User: The target is a GIY-YIG domain-containing protein from Gammaproteobacteria.

Target sequence: MANENYWYLYIIETDNGNLYTGITTDVDKRFQQHCDIHLGKVGARGAKYFRTQAPKRIVHIESYENRSLALKREHSVKKMTKAQKMTLIEPVTH

Starting antibody Fv, with heavy (HC) and light (LC) chains each numbered sequentially: VH: QVQLQESGPGLVKPSETLSLTCSISGVSISKGLFSWIRQSPGKGLEWIGYIMSGVFISYNPSLKSRLTISVDTSKNQFSLKITSVTAADTAVYYCASAGSISDWGLAYWGQGTPVTVSS VL: EIVLTQSPATLSVSPGGRASLSCRASQSVGSNLSWYQQKPGQAPRLVIYGASNLETDISPRFSGSRSGTDFNLTISRMQSGDFAVYFCQQDYRIRFTFGQGTKLEIK

Reply: Every structure and binding outcome here is a computational prediction, and none comes from an assay.

User: Could HC V27K, S53E and W104V give the binder a tighter hold on the target?

Reply: No, a far looser hold is predicted. In the starting design, HC Val27 rests on target Pro91, HC Ser53 hydrogen-bonds to the target's Ile61 backbone, and HC Trp104 covers target Arg57, Ile58 and Val59. New charges beside nonpolar residues and a lost ring could all hurt, but the mutant has no reliable pose to show which matters.

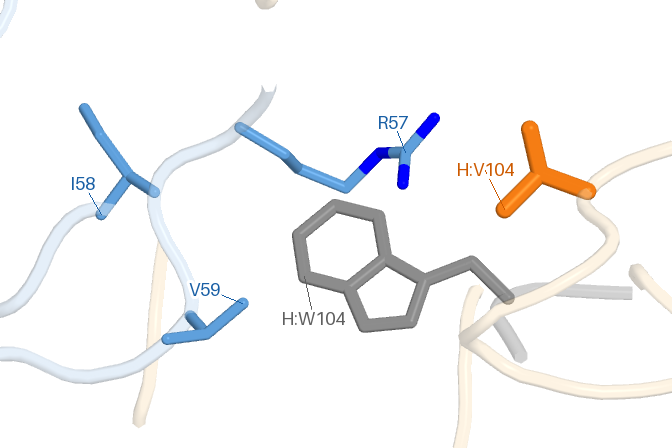
HC W104V beside target Arg57, Ile58 and Val59, with the old side chain gray, the new one orange and target residues blue. Here and below, any dashes link polar atoms that lie close in one sampled model; the description keeps to bonds found in a majority of the models.

User: Does HC G32T with LC Y92N improve complementarity at the interface?

Reply: No, predicted binding worsens greatly. HC Gly32 only grazes target Ile89 and Pro91, as LC Tyr92 does target Lys56. Such light contacts hardly explain why the mutant cannot be placed confidently, though the glycine may allow a loop shape that threonine resists.

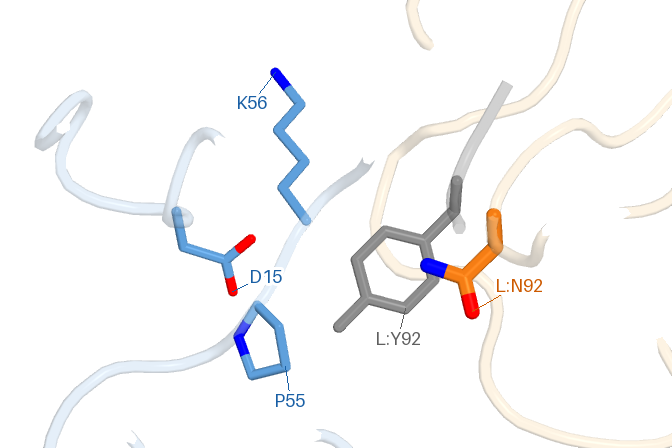
LC Y92N near target Pro55 and Lys56.

User: Will HC G32D, S53T and S102T let the binder engage the target more strongly?

Reply: No, much less strongly in the prediction, with no dependable pose. HC Gly32 again gains a side chain, while HC Ser53 and Ser102, which hydrogen-bond to target Ile61 and Arg57 respectively, become branched. Crowding near the backbone is plausible, but no swap is isolated.

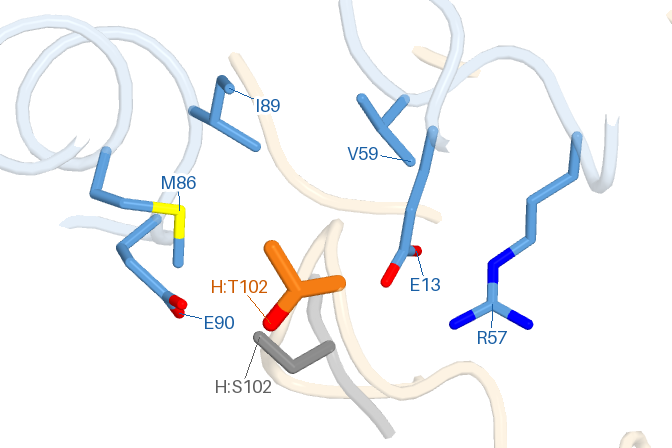
HC S102T laid onto the earlier pose, near target Arg57, Val59 and Glu90.

User: Which better describes HC K31M with I101F: a stronger binder than the best design so far, or a weaker one?

Reply: Neither; it is predicted to bind equivalently. HC Met31 gives up lysine's hydrogen bond to the target's Thr87 backbone but lies along target Ile89, Glu90 and Pro91. HC Phe101 keeps isoleucine's contacts with target Met86, Ile89 and Glu90 and loses Val59. The extra bulk seems to buy nothing, and the starting design stays.

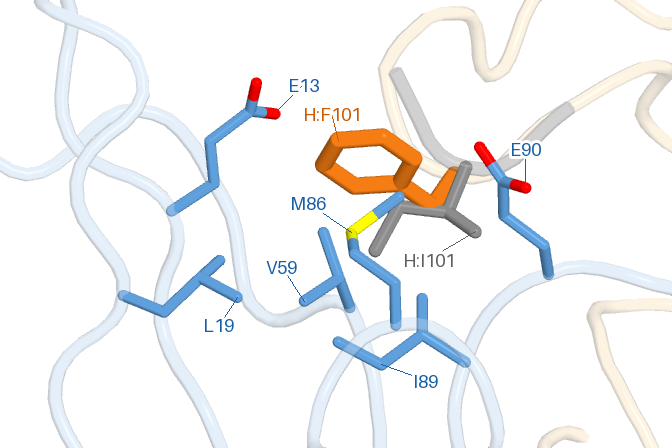
HC I101F among target Val59, Met86, Ile89 and Glu90.

User: Could HC K31Y and W104Y with LC R93G tighten the hold?

Reply: No, the modelled hold stays similar. HC Tyr31 keeps only target Pro91. HC Tyr104 still leans on target Arg57 and hydrogen-bonds to the Ile58 backbone. LC Gly93 gives up most of arginine's packing on target Phe31, and HC Gly26 loses its backbone bond to target His94. The new bond may offset these losses, or they may matter little.

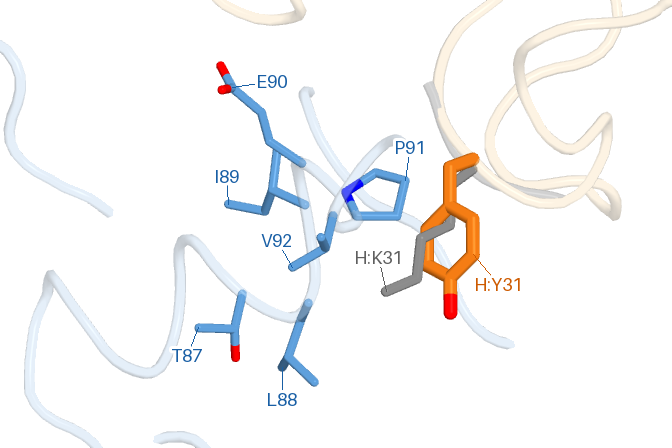
HC K31Y near target Thr87, Pro91 and Val92.

User: Does HC S53D with LC I94L and R95P improve complementarity?

Reply: No, computed binding is far worse, and the pose is uncertain. LC Ile94 sits against target Asp28, and LC Arg95 forms a salt bridge with it. Proline cannot supply that charge and constrains the loop, while HC Asp53 would put an acid beside target Ile61. Either could contribute.

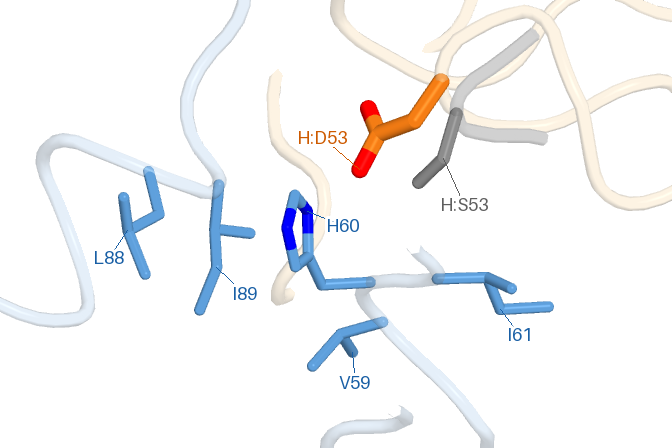
HC S53D laid onto the earlier pose, near target His60 and Ile61.

User: Will HC K31L and S102Q make the binder engage more strongly?

Reply: No, about as strongly by prediction. HC Leu31 retains target Pro91 but loses Val92 and the Thr87 bond. HC Gln102 only brushes target Arg57, Met86 and Glu90, without serine's backbone bond to Arg57. Neither hydrogen bond appears essential in this pose.

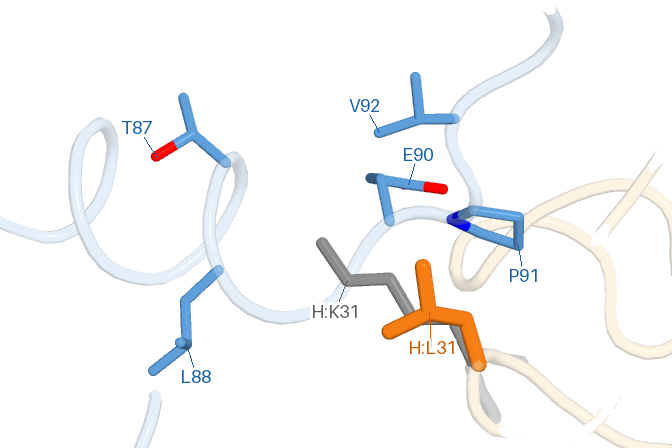
HC K31L near target Thr87, Pro91 and Val92.

User: Is the HC G26N, S53P and I101Y mutant a stronger binder or a weaker one?

Reply: A far weaker one is predicted, with no trustworthy pose. The swaps disturb HC Gly26's bond to target His94, HC Ser53's bond to target Ile61, and HC Ile101's largely nonpolar niche by target Val59, Met86 and Ile89. Every mutant altering Ser53 so far fares badly, which suggests a sensitive position, although other swaps always accompany it.

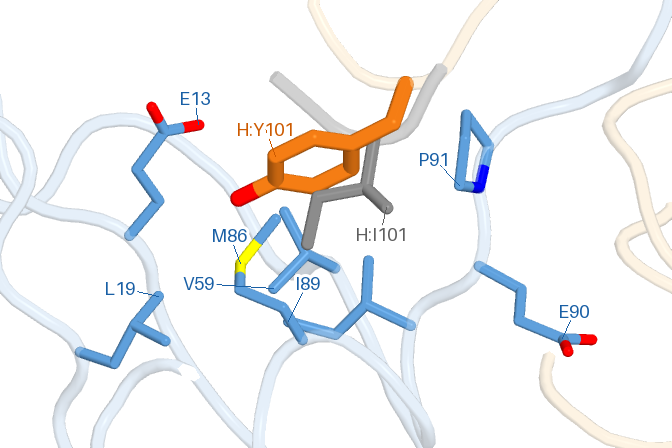
HC I101Y among target Val59, Met86, Ile89 and Glu90.

User: Could HC K31V and I101A with LC R95Y give a tighter hold?

Reply: No, the expected hold is similar. HC Val31 just skims target Leu88 through Pro91, and LC Tyr95 loses the salt bridge to target Asp28. HC Ala101 no longer reaches target Val59 or Met86 but gains a backbone hydrogen bond to Glu90, and HC Val2 now meets target Thr93. The bridge looks dispensable in this combination.

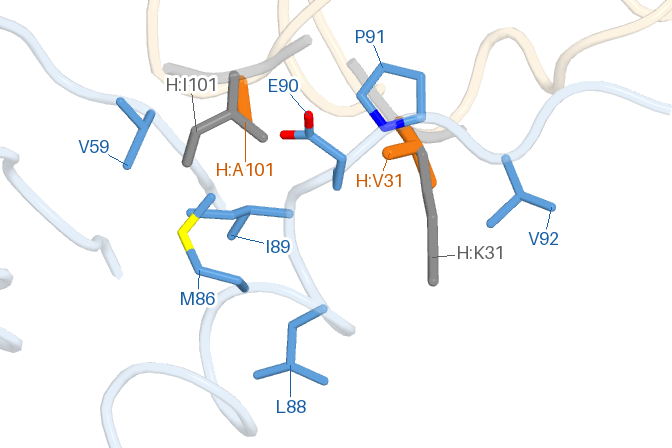
HC I101A and K31V near target Ile89, Glu90 and Pro91.

User: Does HC F56D with LC D91Q and R93S improve the fit?

Reply: No, predicted binding drops sharply, and no pose is convincing. HC Phe56 covers target Val27 and Ile61, a greasy patch that probably suits aspartate poorly. The mutant also removes the charge that pairs LC Asp91 with target Arg57, and the LC Arg93 side chain resting on target Phe31, so the cause is unresolved.

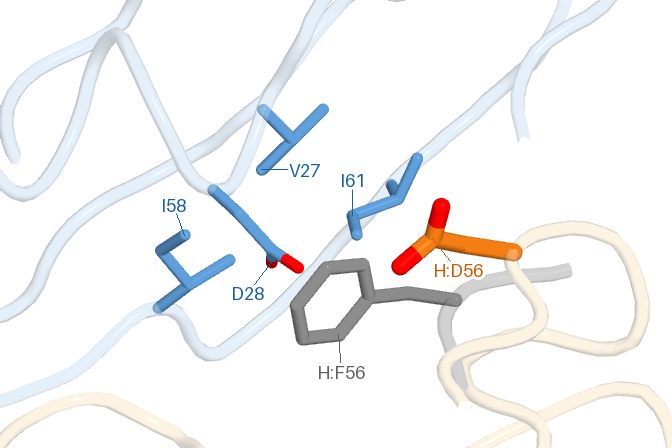
HC F56D near target Val27, Asp28 and Ile61.

User: Will HC G99W and W104V let the binder engage more strongly?

Reply: No, about as strongly in the model. HC Trp99 presses on target Pro91, which glycine scarcely reaches, while HC Val104 keeps only target Arg57. That arginine loses its salt bridge with LC Asp91 but gains a backbone bond from HC Ser100. Gains may balance losses, and W104V need not by itself explain the first mutant's result.

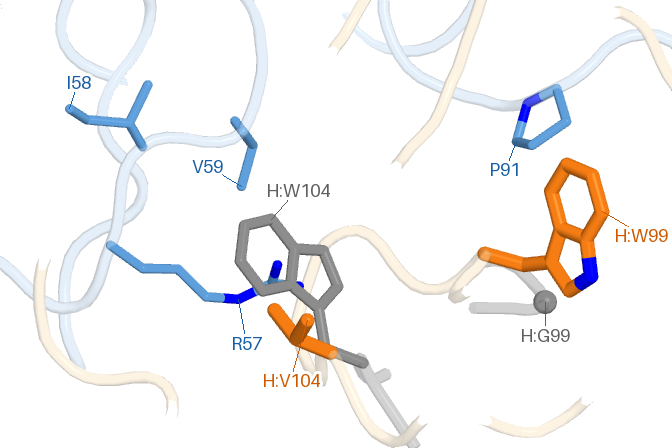
HC W104V and G99W beside target Arg57, Ile58, Val59 and Pro91.

User: Which describes HC M52I and I101L with LC I94L: stronger or weaker?

Reply: A far stronger binder is predicted, and it becomes the best design so far. The pose shifts. HC Ile52 keeps target Ile61 but leaves Ile58, HC Leu101 narrows its contacts to target Val59, and LC Leu94 moves from target Asp28 to Phe31 and Ile58.

HC Asp103 gains a salt bridge with target Arg57, while HC Val55 and Phe56 reach target Ser63 and Asp28 respectively. HC Gly26, Val27 and Lys31 lose their links to target His94, Pro91 and Thr87. All three swaps stay hydrophobic, so altered shape probably lets the binder settle differently, but none earns the credit alone.

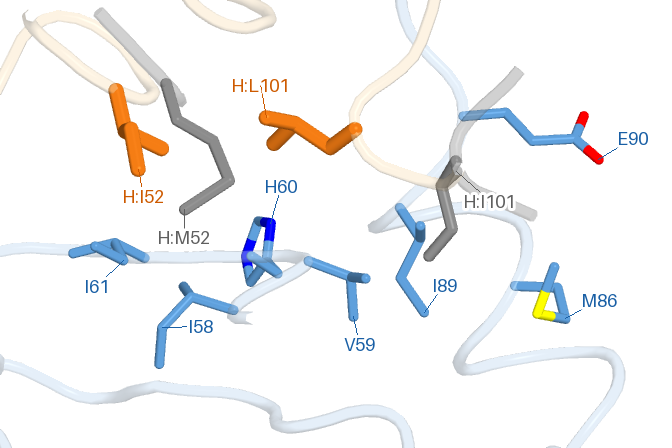
HC I101L and M52I near target Ile58, Val59 and Ile61.

User: Could LC R93V and L94D tighten the hold of that design?

Reply: Yes, a tighter hold is predicted, and both swaps carry forward. In the shifted pose, LC Arg93 hydrogen-bonds to target Gln32 and pairs with Asp36; valine instead nestles against the target helix at Phe31 and Gln32. LC Asp94 gives up leucine's packing and only grazes target Gln32.

HC Tyr50 and Ser58 gain hydrogen bonds to target Asp28, and HC Phe56 trades target Ile61 for Asp26. LC Asp91 loses its bridge to target Arg57. The benefit may come from this resettling more than from the new side chains' own contacts.

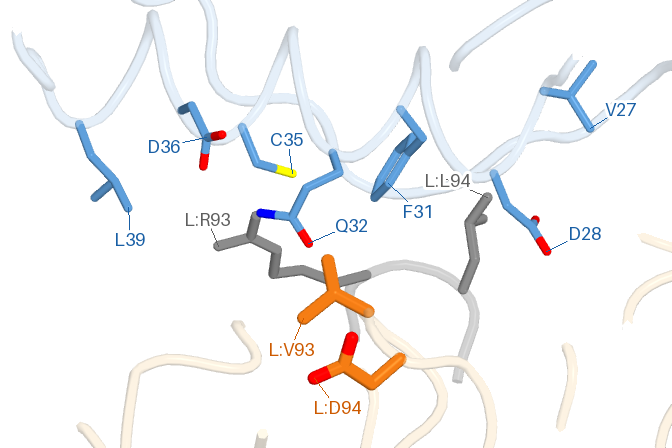
LC R93V and L94D near target Phe31, Gln32 and Asp36.

User: Does HC G99K and S102T with LC N32Q improve complementarity?

Reply: No, modelled binding worsens greatly, and the pose moves. HC Ser102 in the best design so far bonds to both target Arg57 and the Glu90 backbone; threonine keeps Arg57 but leaves the Glu90 loop for Val59. LC Gln32 keeps asparagine's bond to the target's Lys56 backbone but loses Arg57. HC Lys99 hardly reaches the target, and HC Lys31 loses a salt bridge with target Glu90. Slightly larger side chains may upset this polar network.

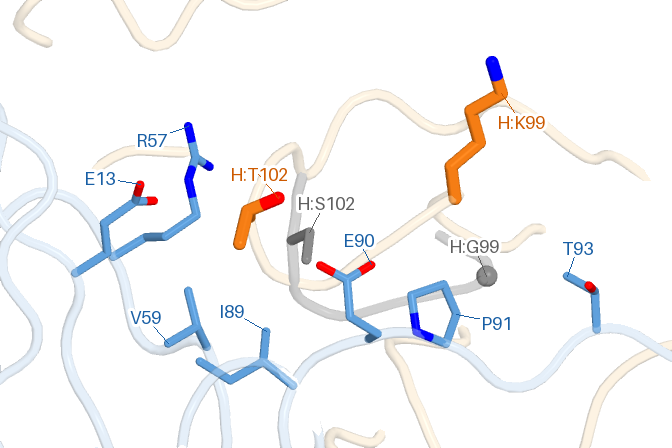
HC S102T and G99K near target Arg57, Val59, Glu90 and Pro91.

User: Will HC K31R, S53N and S58L make the binder engage more strongly?

Reply: No, less strongly by prediction, again with a shifted pose. HC Arg31 lies on target Pro91 instead of pairing with Glu90. HC Leu58 touches target Asp28 but has no hydroxyl to bond with it, and HC Tyr50 loses its bond there too. HC Asn53 gains a bond to the target's Ile61 backbone and LC Asp91 regains target Arg57, apparently without making up the loss.

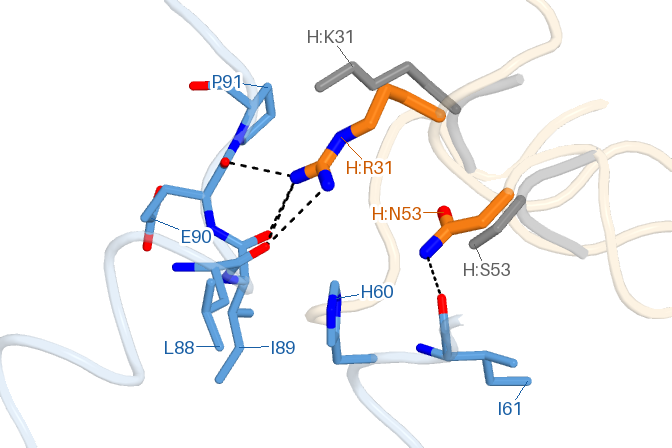
HC K31R and S53N near target Ile61, Glu90 and Pro91.

User: Is HC S58L with S102T a stronger binder or a weaker one?

Reply: A much weaker one is expected, with no credible pose. The swaps remove HC Ser58's hydroxyl from target Asp28 and add a methyl where HC Ser102 fits between target Arg57 and Glu90. Both also occur in other weakened mutants, but neither appears alone.

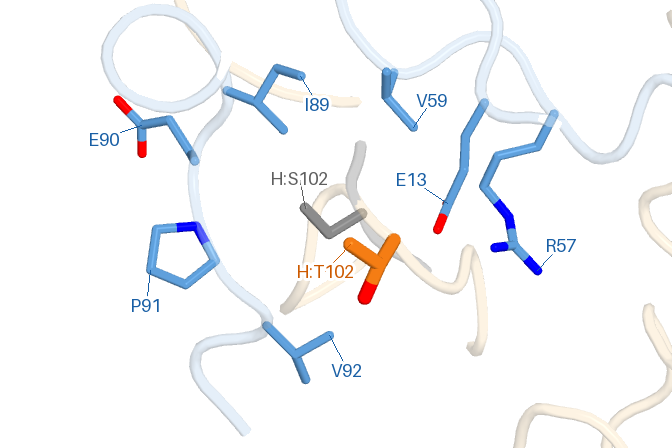
HC S102T laid onto the earlier pose, near target Arg57, Glu90 and Val92.

User: Could HC K31R with LC N32Q give a tighter hold?

Reply: No, the computed hold is far looser. HC Arg31 exchanges the Glu90 salt bridge for hydrogen bonds to the target backbone at Thr87, Leu88 and Glu90. LC Gln32 bonds to target Lys56 but again loses Arg57, and LC Arg95 loses its bridge to target Asp28. The new bonds seem a poor substitute for these contacts with charged residues.

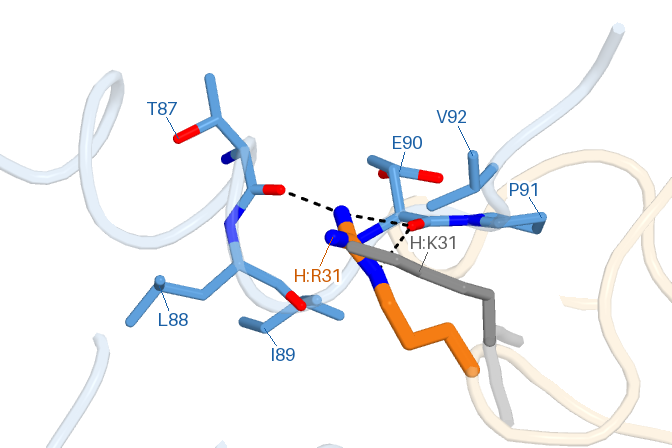
HC K31R, with the old binder laid onto the new pose, near target Thr87, Leu88 and Glu90.

User: Does HC S58L and S102T with LC N32Q improve the fit?

Reply: No, predicted binding is far worse, and the mutant cannot be placed reliably. It enlarges three small polar residues that bond to target Asp28, Lys56, Arg57 and Glu90. The two HC swaps already fare badly together, so this says little about LC Gln32.

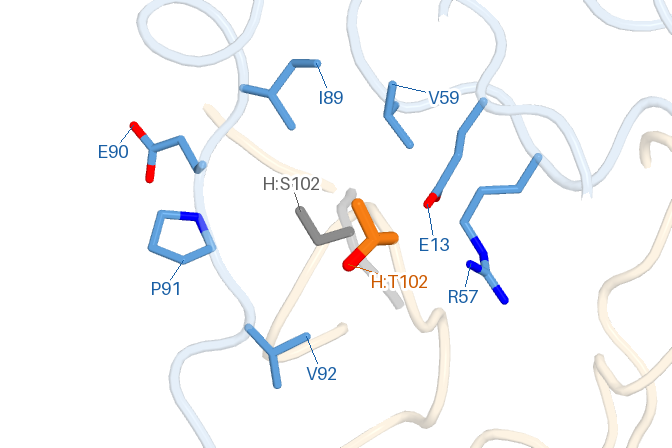
HC S102T laid onto the earlier pose, beside target Arg57, Glu90 and Pro91.

User: Which design is best overall?

Reply: The one carrying HC M52I and I101L with LC R93V and, relative to the start, I94D. It is predicted to bind far better than the starting design, with a confidently modelled interface.

Final sequence: VH: QVQLQESGPGLVKPSETLSLTCSISGVSISKGLFSWIRQSPGKGLEWIGYIISGVFISYNPSLKSRLTISVDTSKNQFSLKITSVTAADTAVYYCASAGSLSDWGLAYWGQGTPVTVSS VL: EIVLTQSPATLSVSPGGRASLSCRASQSVGSNLSWYQQKPGQAPRLVIYGASNLETDISPRFSGSRSGTDFNLTISRMQSGDFAVYFCQQDYVDRFTFGQGTKLEIK

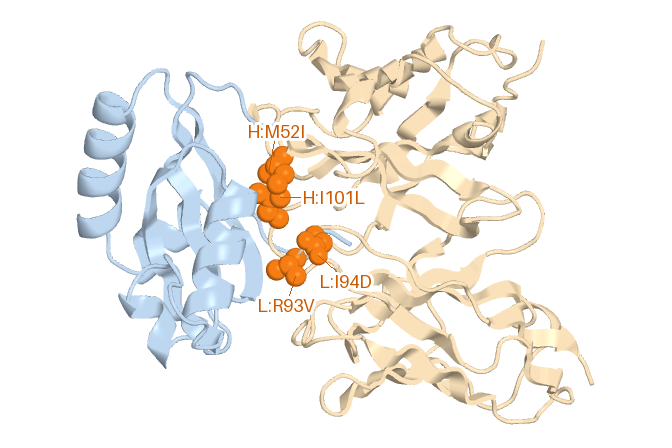
The whole final complex, with the target pale blue, the binder pale orange and side chains that differ from the start as orange spheres.

User: What does this target want from a binder?

Reply: The predictions favor polar partners for its charged residues. Target Arg57 takes an acid at HC Asp103 and small hydrogen-bonding residues at HC Ser102 and LC Asn32. Target Asp28 takes hydroxyls from HC Tyr50 and Ser58 plus the charge of LC Arg95, and target Glu90 pairs with HC Lys31.

Around these, they favor aliphatic side chains: HC Ile52 on target Ile61, HC Leu101 on target Val59, and LC Val93 on target Phe31. Rings add cover, with HC Phe56 on target Tyr8 and Val27, HC Trp104 on target Arg57, and LC Tyr92 on target Phe31 and Cys35.

They disfavor mutants that replace HC Gly32 or Ser53, put an acid at HC Phe56, or carry HC S58L, HC S102T or LC N32Q, though each warning rests on combined swaps. Tolerance may also depend on the pose: HC Lys31 accepts several hydrophobic replacements in the starting design, yet both mutants with arginine there weaken the final one in the predictions.